# Nanobody mutants at the interface with a PepSY domain-containing protein

The target is a PepSY domain-containing protein from Gammaproteobacteria: MRKLLLVALAMCSATAFAGPECTTADKSEWLDQAKFQEQLKEQGYEIKVFKVTDGNCYEIYGWNSDKKKVEIYFNPVTGAPVKEEIED

The starting binder is a 125-residue nanobody (VHH): EVQLVESGGGLVQAGGSLRLFCAASGFAFKDAPTAWLRQAPGKRREWVAYISISGLKLYADSVRDRFTISRDNAKNTVSLQMNSLKPEDTAIYFCAAHRSATIDNPPAESSYSHWGQGTQVTVSS

The predicted pose of the binder on its target:
């Protein structure tokens, strides 16, 4: 039973990846959401949608300083982009 | 062949400024996040600044408000403007890049697959 659960956990690697995994750190270590969004806006980003994902990411949909549409997943502890998509 | 070549290092007085350049070739530069790291004598290499493919800039606390990272996709260059230099900024500065648009931890040295040979910056008191 415990051994079967451990094998099942290894088999869980076959599940589809819906989005990136950004951190395993406790939410107490995450950057403040409002301050993080303010920092992005200071760099010329425009945020249309802000989300917290199941993979423990901050995710935005919006525009960068060059007015290009972006979807970005951030590590909420470091504020670093983990995955970025830019549309022309 | 992937290449990153740093330039612009030198000797400067404290309080002065330098601009470093990193010329990239052999990969799709616009699709690669880039960073500057530095290694002071007797210390581990430490992250300085990062610029993502969308233009997001991140800085180590020790250089925030004094250094500015920029990228120019038309010229395949990354630059680092260094102002208000301190003797503590003395180091070999390395340009680094990752082959894909995804980096799990930009401050970590292990996140980067390509490195330049470095350029020396010496800040005299």
């Amino acid at each position: 039973m415990r051994k079967l659960l451990l094998v099942a956990l290894a088999m869980c690697s076959a599940t589809a990846f819906a989005g990136p995994e950004c951190t395993t750190a406790d939410k107490s270590e995450w950057l403040d959401q409002a301050k993080f969004q303010e920092q992005l806006k200071e760099q010329g980003y425009e945020i249309k949608v802000f989300k917290v994902t199941d993979g423990n990411c901050y995710e935005i949909y919006g525009w960068n300083s060059d007015k290009k549409k972006v979807e970005i997943y951030f590590n909420p502890v470091t504020g670093a982009p983990v995955k970025e998509e830019i549309e022309d | 062949e992937v290449q990153l070549v740093e330039s612009g290092g030198g000797l400067v007085q404290a309080g002065g400024s330098l601009r470093l350049f990193c010329a990239a070739s052999g990969f799709a530069f616009k699709d690669a996040p880039t960073a500057w790291l530095r290694q002071a004598p007797g210390k581990r290499r430490e992250w300085v600044a990062y610029i993502s493919i969308s233009g997001l800039k991140l800085y180590a606390d020790s250089v925030r408000d004094r250094f500015t990272i920029s990228r120019d996709n038309a010229k395949n260059t990354v630059s680092l403007q260094m102002n208000s230099l301190k003797p503590e900024d003395t180091a070999i500065y390395f340009c680094a890049a990752h082959r894909s648009a995804t980096i799990d931890n930009p401050p970590a040295e292990s996140s980067y697959s390509h490195w330049g040979q470095g350029t020396q910056v010496t800040v005299s008191s």

The site on the target comprises strand residues V70, I72, F74 and V82 to I86, helix residues L40 and Q43, and loop residues Y45, N64 and T78 to P81. The starting nanobody meets it mainly through CDR2, while its CDR3 residues T102 and P106 rest on target V82 and A80, respectively. Numbering is sequential along each chain and follows no antibody scheme.

All structures and outcomes here are computational predictions, untested by experiment. Each mutant is made from and compared with the template, the best nanobody up to that point.

## CDR2 and the target surface around Y45 and E84

Changing I to R at position 53 gives a predicted loss. The arginine keeps the backbone hydrogen bond to target E84 and the contact with target I86, and adds a hydrogen bond to the E84 backbone, but it no longer packs against E84. That packing may be worth more than a positive charge near the glutamate.

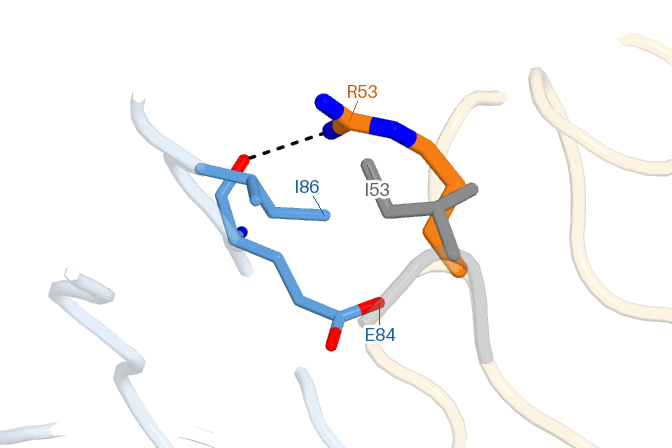
I to R at position 53, with the old side chain in gray, the new one in orange and target E84 and I86 in blue. These views use one predicted model apiece and draw its polar contacts as dashes; the text counts only contacts that most of the models share.

The next mutant combines Y to F at position 50, S to R at position 54 and L to Y at position 56, and its predicted affinity is far lower. It has no reliable placement on the target. In the template, S54 hydrogen-bonds to target Y45, N64 and E84, a network that arginine could disrupt, although the other mutations may contribute.

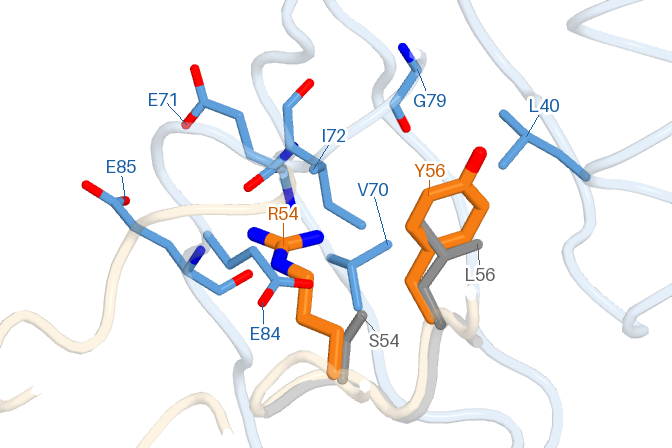
S to R at position 54 and L to Y at position 56, overlaid on the template pose near target L40, I72 and E84.

S to K at position 54 with G to Y at position 55 is expected to hurt greatly. Binder G55 only grazes target Q43 and Y45 in the template, and the mutant's binding mode is uncertain. Two large side chains may not fit where two very small ones sit.

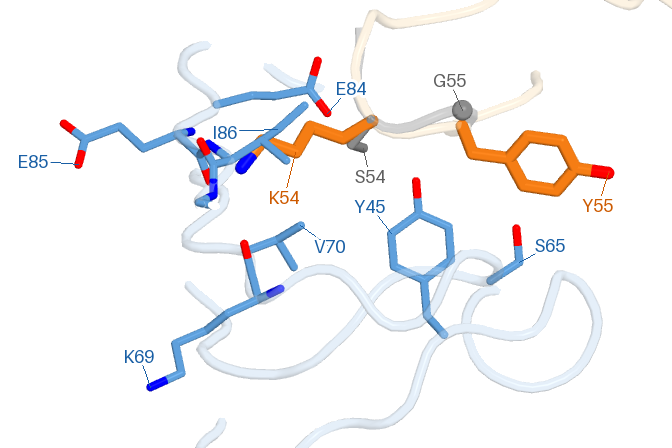
S to K at position 54 and G to Y at position 55, overlaid on the template pose near target Y45, E84 and I86.

With L to I at both positions 56 and 58, the nanobody is far inferior by the score. Binder I56 still contacts target Y45, F74 and P81, and binder I58 and P107 pick up target G79 and T78, respectively. However, the backbone hydrogen bonds from positions 53, 54 and 56 to target E84, N64 and Y45 disappear, as does the packing of binder I53 on E84. Isoleucine branches close to the backbone and may shift CDR2.

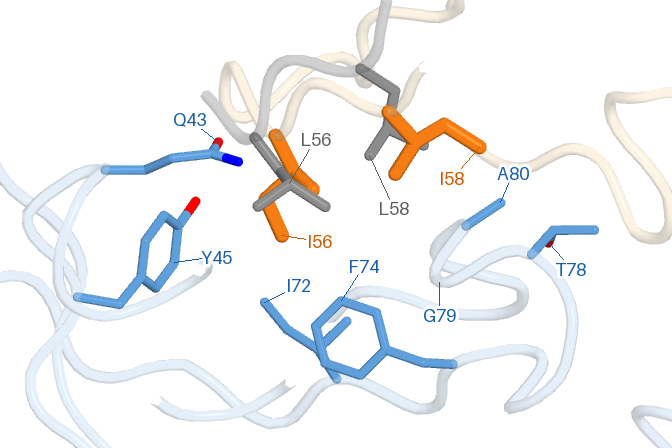
L to I at positions 56 and 58, with target Y45, F74, G79 and A80.

A large predicted loss follows S to D at position 54 with I to A at position 103. No dependable complex is modelled. Binder I103 only brushes target P81 and V82 in the template, so suspicion falls on the aspartate, which would put a negative charge beside target E84.

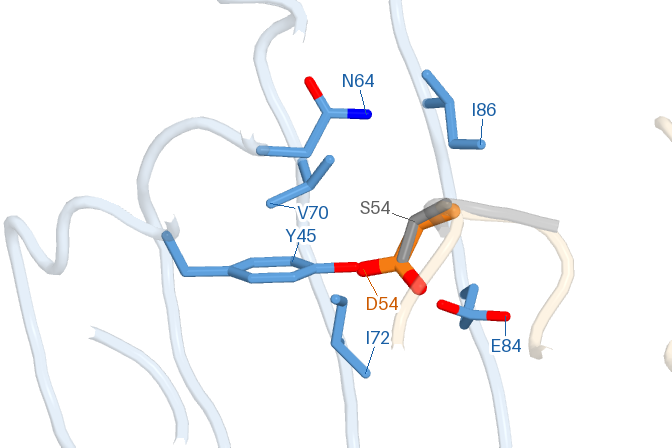
S to D at position 54, overlaid on the template pose near target Y45, N64 and E84.

S to F at position 52, on its own, lowers predicted affinity sharply. The serine hydrogen-bonds to target E84, whereas the mutant cannot be placed with confidence. Phenylalanine lacks the hydroxyl and is probably too bulky for this spot.

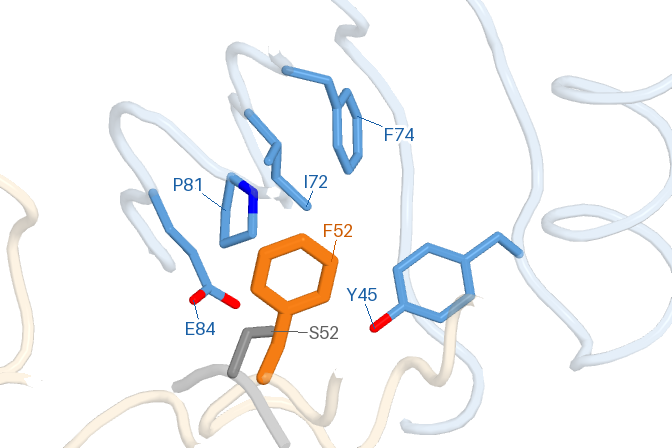
S to F at position 52, with target Y45, P81 and E84.

## CDR3, CDR2 and the target loop from T78 to P81

P to F at position 107 yields a predicted gain. The proline has no consistent contact with the target, while the phenylalanine lies against target T78 and A80. Binder I103 also forms a main-chain hydrogen bond with the backbone of target V82, suggesting that the ring, or the removal of proline's constraint, lets CDR3 settle along the strand. This mutant becomes the template.

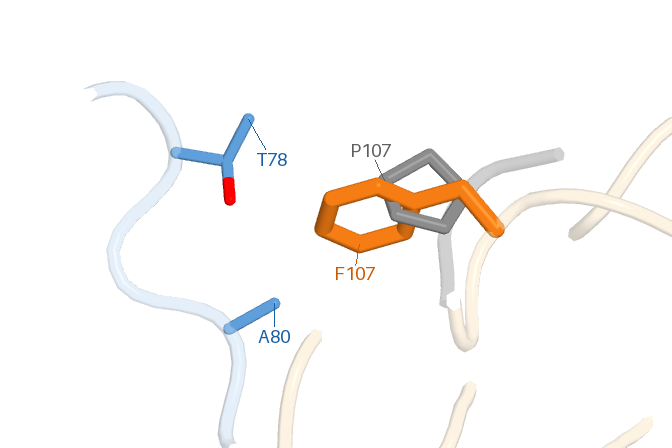
P to F at position 107, with target T78 and A80.

S to F at position 54 is far inferior by the score and leaves the binding mode unresolved. As a single mutation, it shows that a change at this position is enough to undo the modelled interface. The ring cannot reproduce the serine's side-chain hydrogen bonds to target Y45 and E84, and probably crowds both residues.

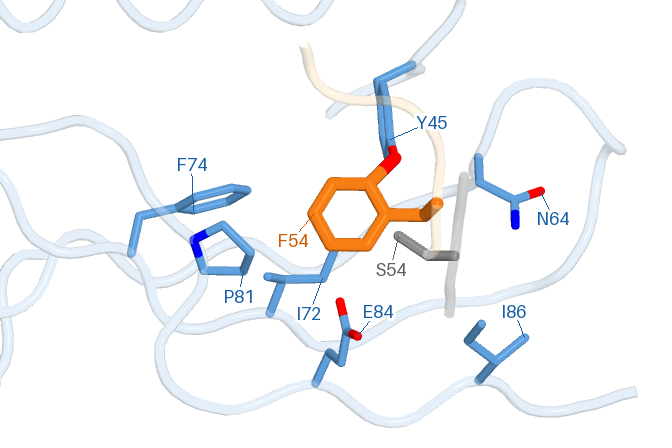
S to F at position 54, with target Y45, N64, E84 and I86.

Pairing S to K at position 52 with D to F at position 104 brings a large predicted loss. The mutant has no reliable fit. Binder D104 makes no lasting target contact in the template, so replacing the short hydrogen bond partner of target E84 with a long lysine is the likelier cause, despite the complementary charge.

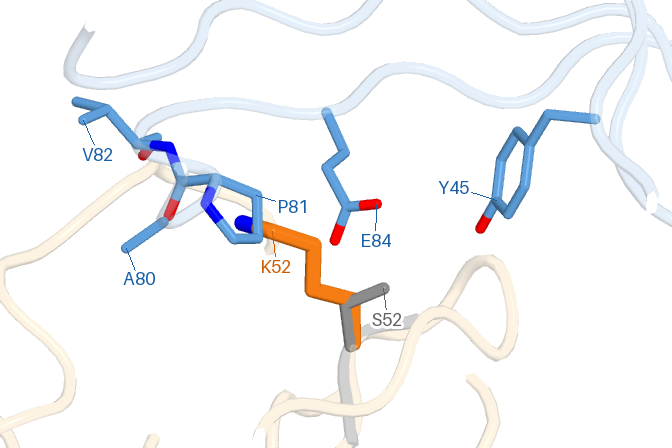
S to K at position 52, overlaid on the template pose near target Y45, P81 and E84.

## CDR2 between the target's helix and strands

The mutant with L to F at position 56, L to I at position 58 and A to N at position 101 has higher predicted affinity. Where the template's L56 packs against target Y45 and P81, F56 also reaches L40, Q43 and F74 and keeps the backbone hydrogen bond to Y45. An aromatic ring plausibly fills this largely nonpolar patch better.

Binder N101 hydrogen-bonds to the backbone of target E84, a residue the alanine hardly reaches. Binder I58 stays on target A80, and binder S52 gains a contact with target P81. The individual contributions cannot be separated, and all three mutations pass into the template.

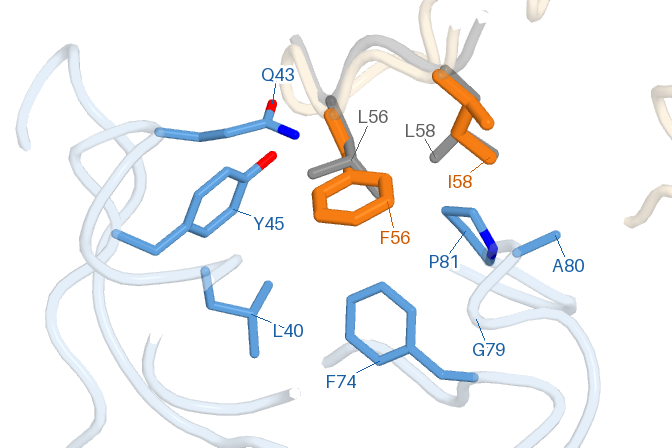
L to F at position 56 and L to I at position 58, with target L40, Y45, F74 and A80.

Together, I to G at position 53, S to A at position 54 and G to D at position 55 are expected to hurt severely. No trustworthy complex emerges. The mutations remove the side chain lying on target E84 and I86, the hydroxyl bonded to target Y45 and E84, and a flexible glycine. Small size alone may therefore not suffice at position 54, though any of these changes could be responsible.

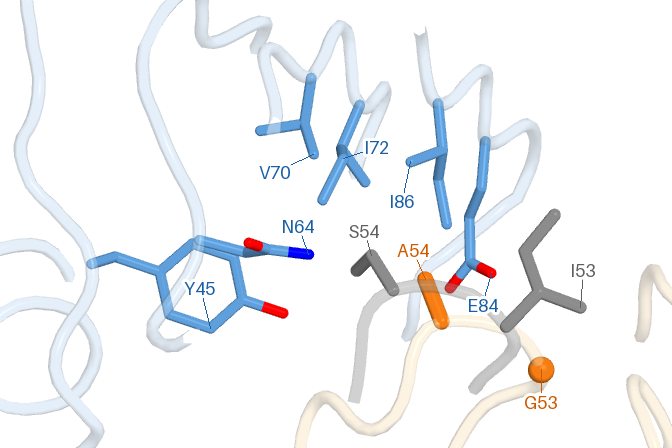
S to A at position 54 and I to G at position 53, with target Y45, E84 and I86.

Combining F to I at position 56, K to Q at position 57 and F to L at position 107 makes predicted affinity much lower. Binder I56 gains target I72 but gives up L40 and Q43, while binder L107 loses target A80 and only skims T78. Binder Q57 retains the backbone hydrogen bond to target Q43. At target Y45, binder G55 gains a backbone hydrogen bond and binder S54 stops packing. The pattern suggests that aliphatic side chains cover these surfaces less well than the two rings.

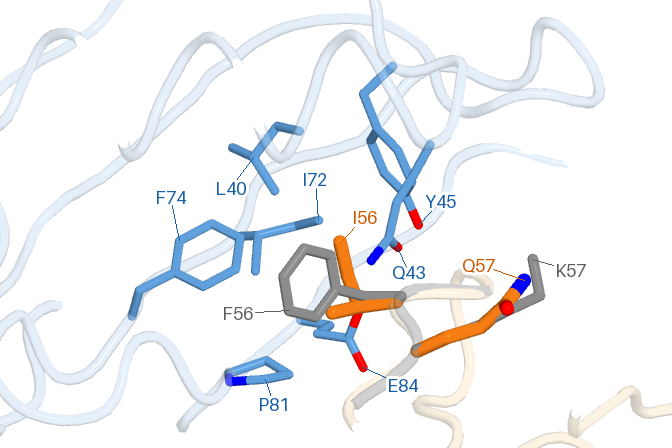
F to I at position 56 and K to Q at position 57, with target L40, Q43, Y45 and I72.

S to L at position 54 with I to F at position 58 produces a large predicted loss. The nanobody's placement becomes uncertain. Leucine offers no side-chain hydrogen bond to target Y45 or E84, which could account for the result and mask any effect of a ring near target A80.

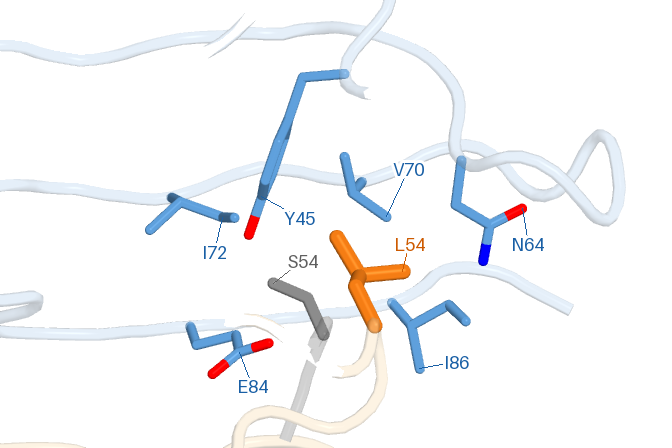
S to L at position 54, with target Y45, N64 and E84.

A mutant carrying S to W at position 54, I to M at position 58 and I to Y at position 103 is far inferior by the score. Its contacts cannot be assigned reliably. In the template, I58 meets target A80 and I103 pairs with the backbone of target V82. Either could be disturbed, but tryptophan's bulk at position 54 seems sufficient, given the result with phenylalanine there.

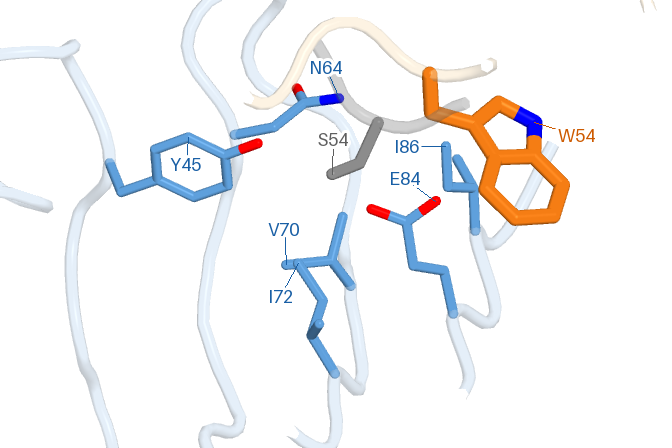
S to W at position 54, with target Y45, V70, I72 and E84.

With S to K at position 54 and G to A at position 55, predicted affinity falls steeply. No convincing complex forms even though position 55 is now much smaller than the earlier tyrosine. This points to the shared lysine, without excluding a need for glycine next to it.

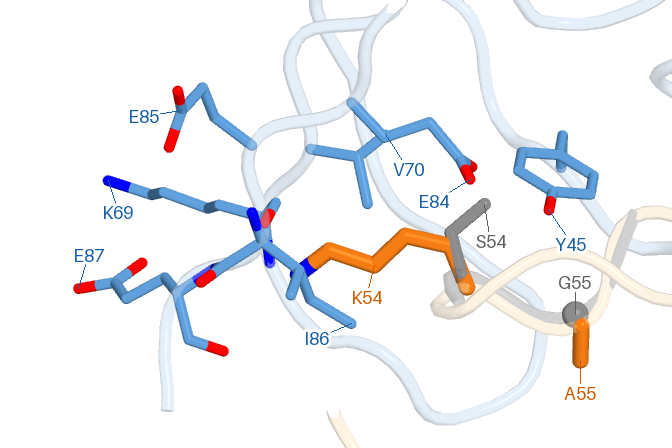
S to K at position 54 and G to A at position 55, overlaid on the template pose near target Y45, E84 and I86.

## Contacts along the target from A80 to I86

The combination of I to L at position 53 and I to L at position 58 is superior by the score. Binder L53 keeps its backbone hydrogen bond and packing with target E84 but loses target I86. Binder L58, the starting residue, contacts target A80 as the isoleucine does, and binder N101 newly rests against target K83. These small shifts do not clearly explain the gain. Both leucines are carried into the template.

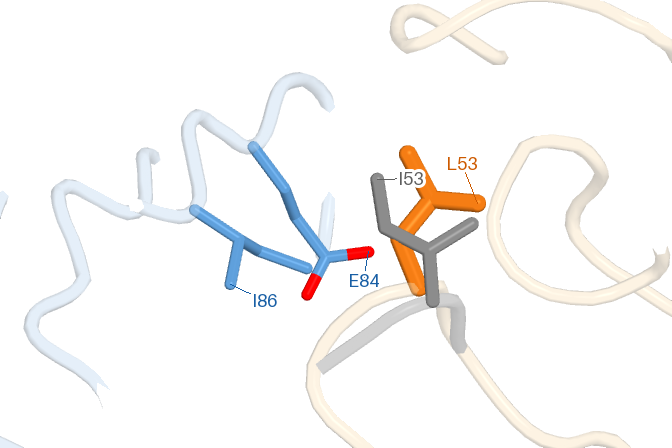
I to L at position 53, with target E84 and I86.

S to N at position 54 is expected to hurt badly. Asparagine is polar and only modestly larger, yet the mutant has no well-defined binding mode. The hydrogen bonds to target Y45, N64 and E84 appear to depend on serine's particular size and geometry.

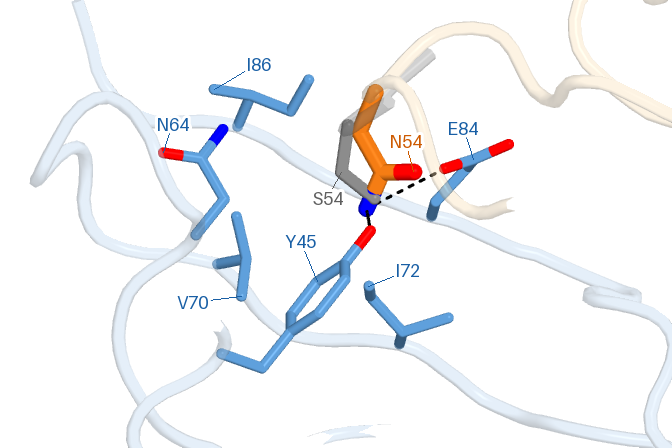
S to N at position 54, with target Y45, N64 and E84.

For L to R at position 53 with S to Q at position 54, the predicted loss is large. The complex is too uncertain to interpret. Arginine alone at position 53 was unfavorable in the starting nanobody but preserved a defined interface, so the longer amide at position 54 probably adds much of the damage.

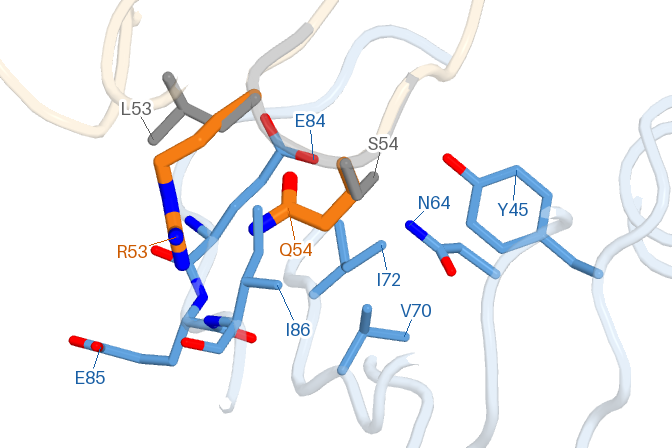
S to Q at position 54 and L to R at position 53, overlaid on the template pose near target Y45, E84 and I86.

P to A at position 106 leaves predicted affinity essentially unchanged. The proline sits against target A80, which the alanine scarcely reaches, so this contact seems to contribute little, perhaps because binder F107 also covers A80. The template keeps P106.

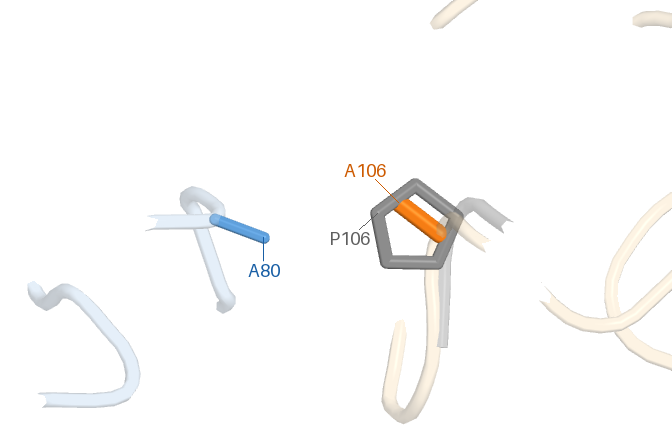
P to A at position 106, with target A80.

## The interface as a whole

The best design overall carries I to L at position 53, L to F at position 56, A to N at position 101 and P to F at position 107. Its predicted affinity is far higher than that of the starting nanobody, and its interface is modelled with confidence.

Its sequence is: EVQLVESGGGLVQAGGSLRLFCAASGFAFKDAPTAWLRQAPGKRREWVAYISLSGFKLYADSVRDRFTISRDNAKNTVSLQMNSLKPEDTAIYFCAAHRSNTIDNPFAESSYSHWGQGTQVTVSS

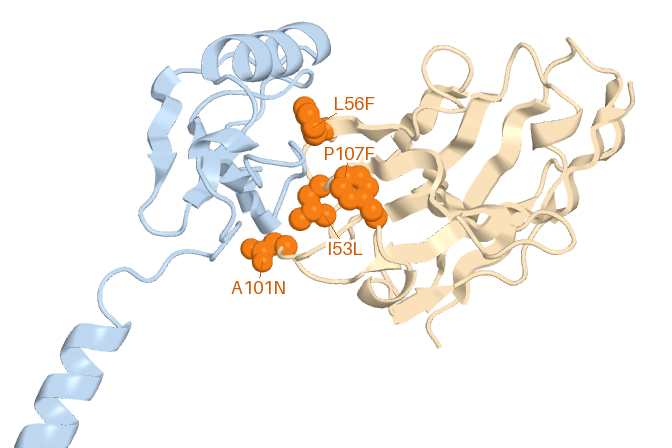
The whole final complex, with the target in pale blue, the binder in pale orange and side chains that differ from the start as orange spheres.

The predictions favor a binder with a small polar center in CDR2: S54 hydrogen-bonded to target Y45, N64 and E84, and S52 bonded to E84. Around it they favor nonpolar packing, with binder L53 on target E84, binder L58 on target A80 and an aromatic F56 spanning target L40, Q43, Y45, F74 and P81. Binder Y50 on target P81 and the backbone of binder K57 at target Q43 complete this face.

In CDR3, they favor phenylalanine at position 107, against target T78 and A80. Binder I103 and N101 pair their backbones with target V82 and E84, and the asparagine also reaches target K83 and E85. Only F107 is isolated as a predicted gain, since L53, F56 and N101 each arrive with other mutations. Position 106 tolerates alanine.

The predictions argue most strongly against replacing S54 or enlarging S52, as every such mutant loses a defined interface. They also disfavor arginine at position 53 and, on the less direct evidence of combined mutations, isoleucine at position 56 and leucine at position 107.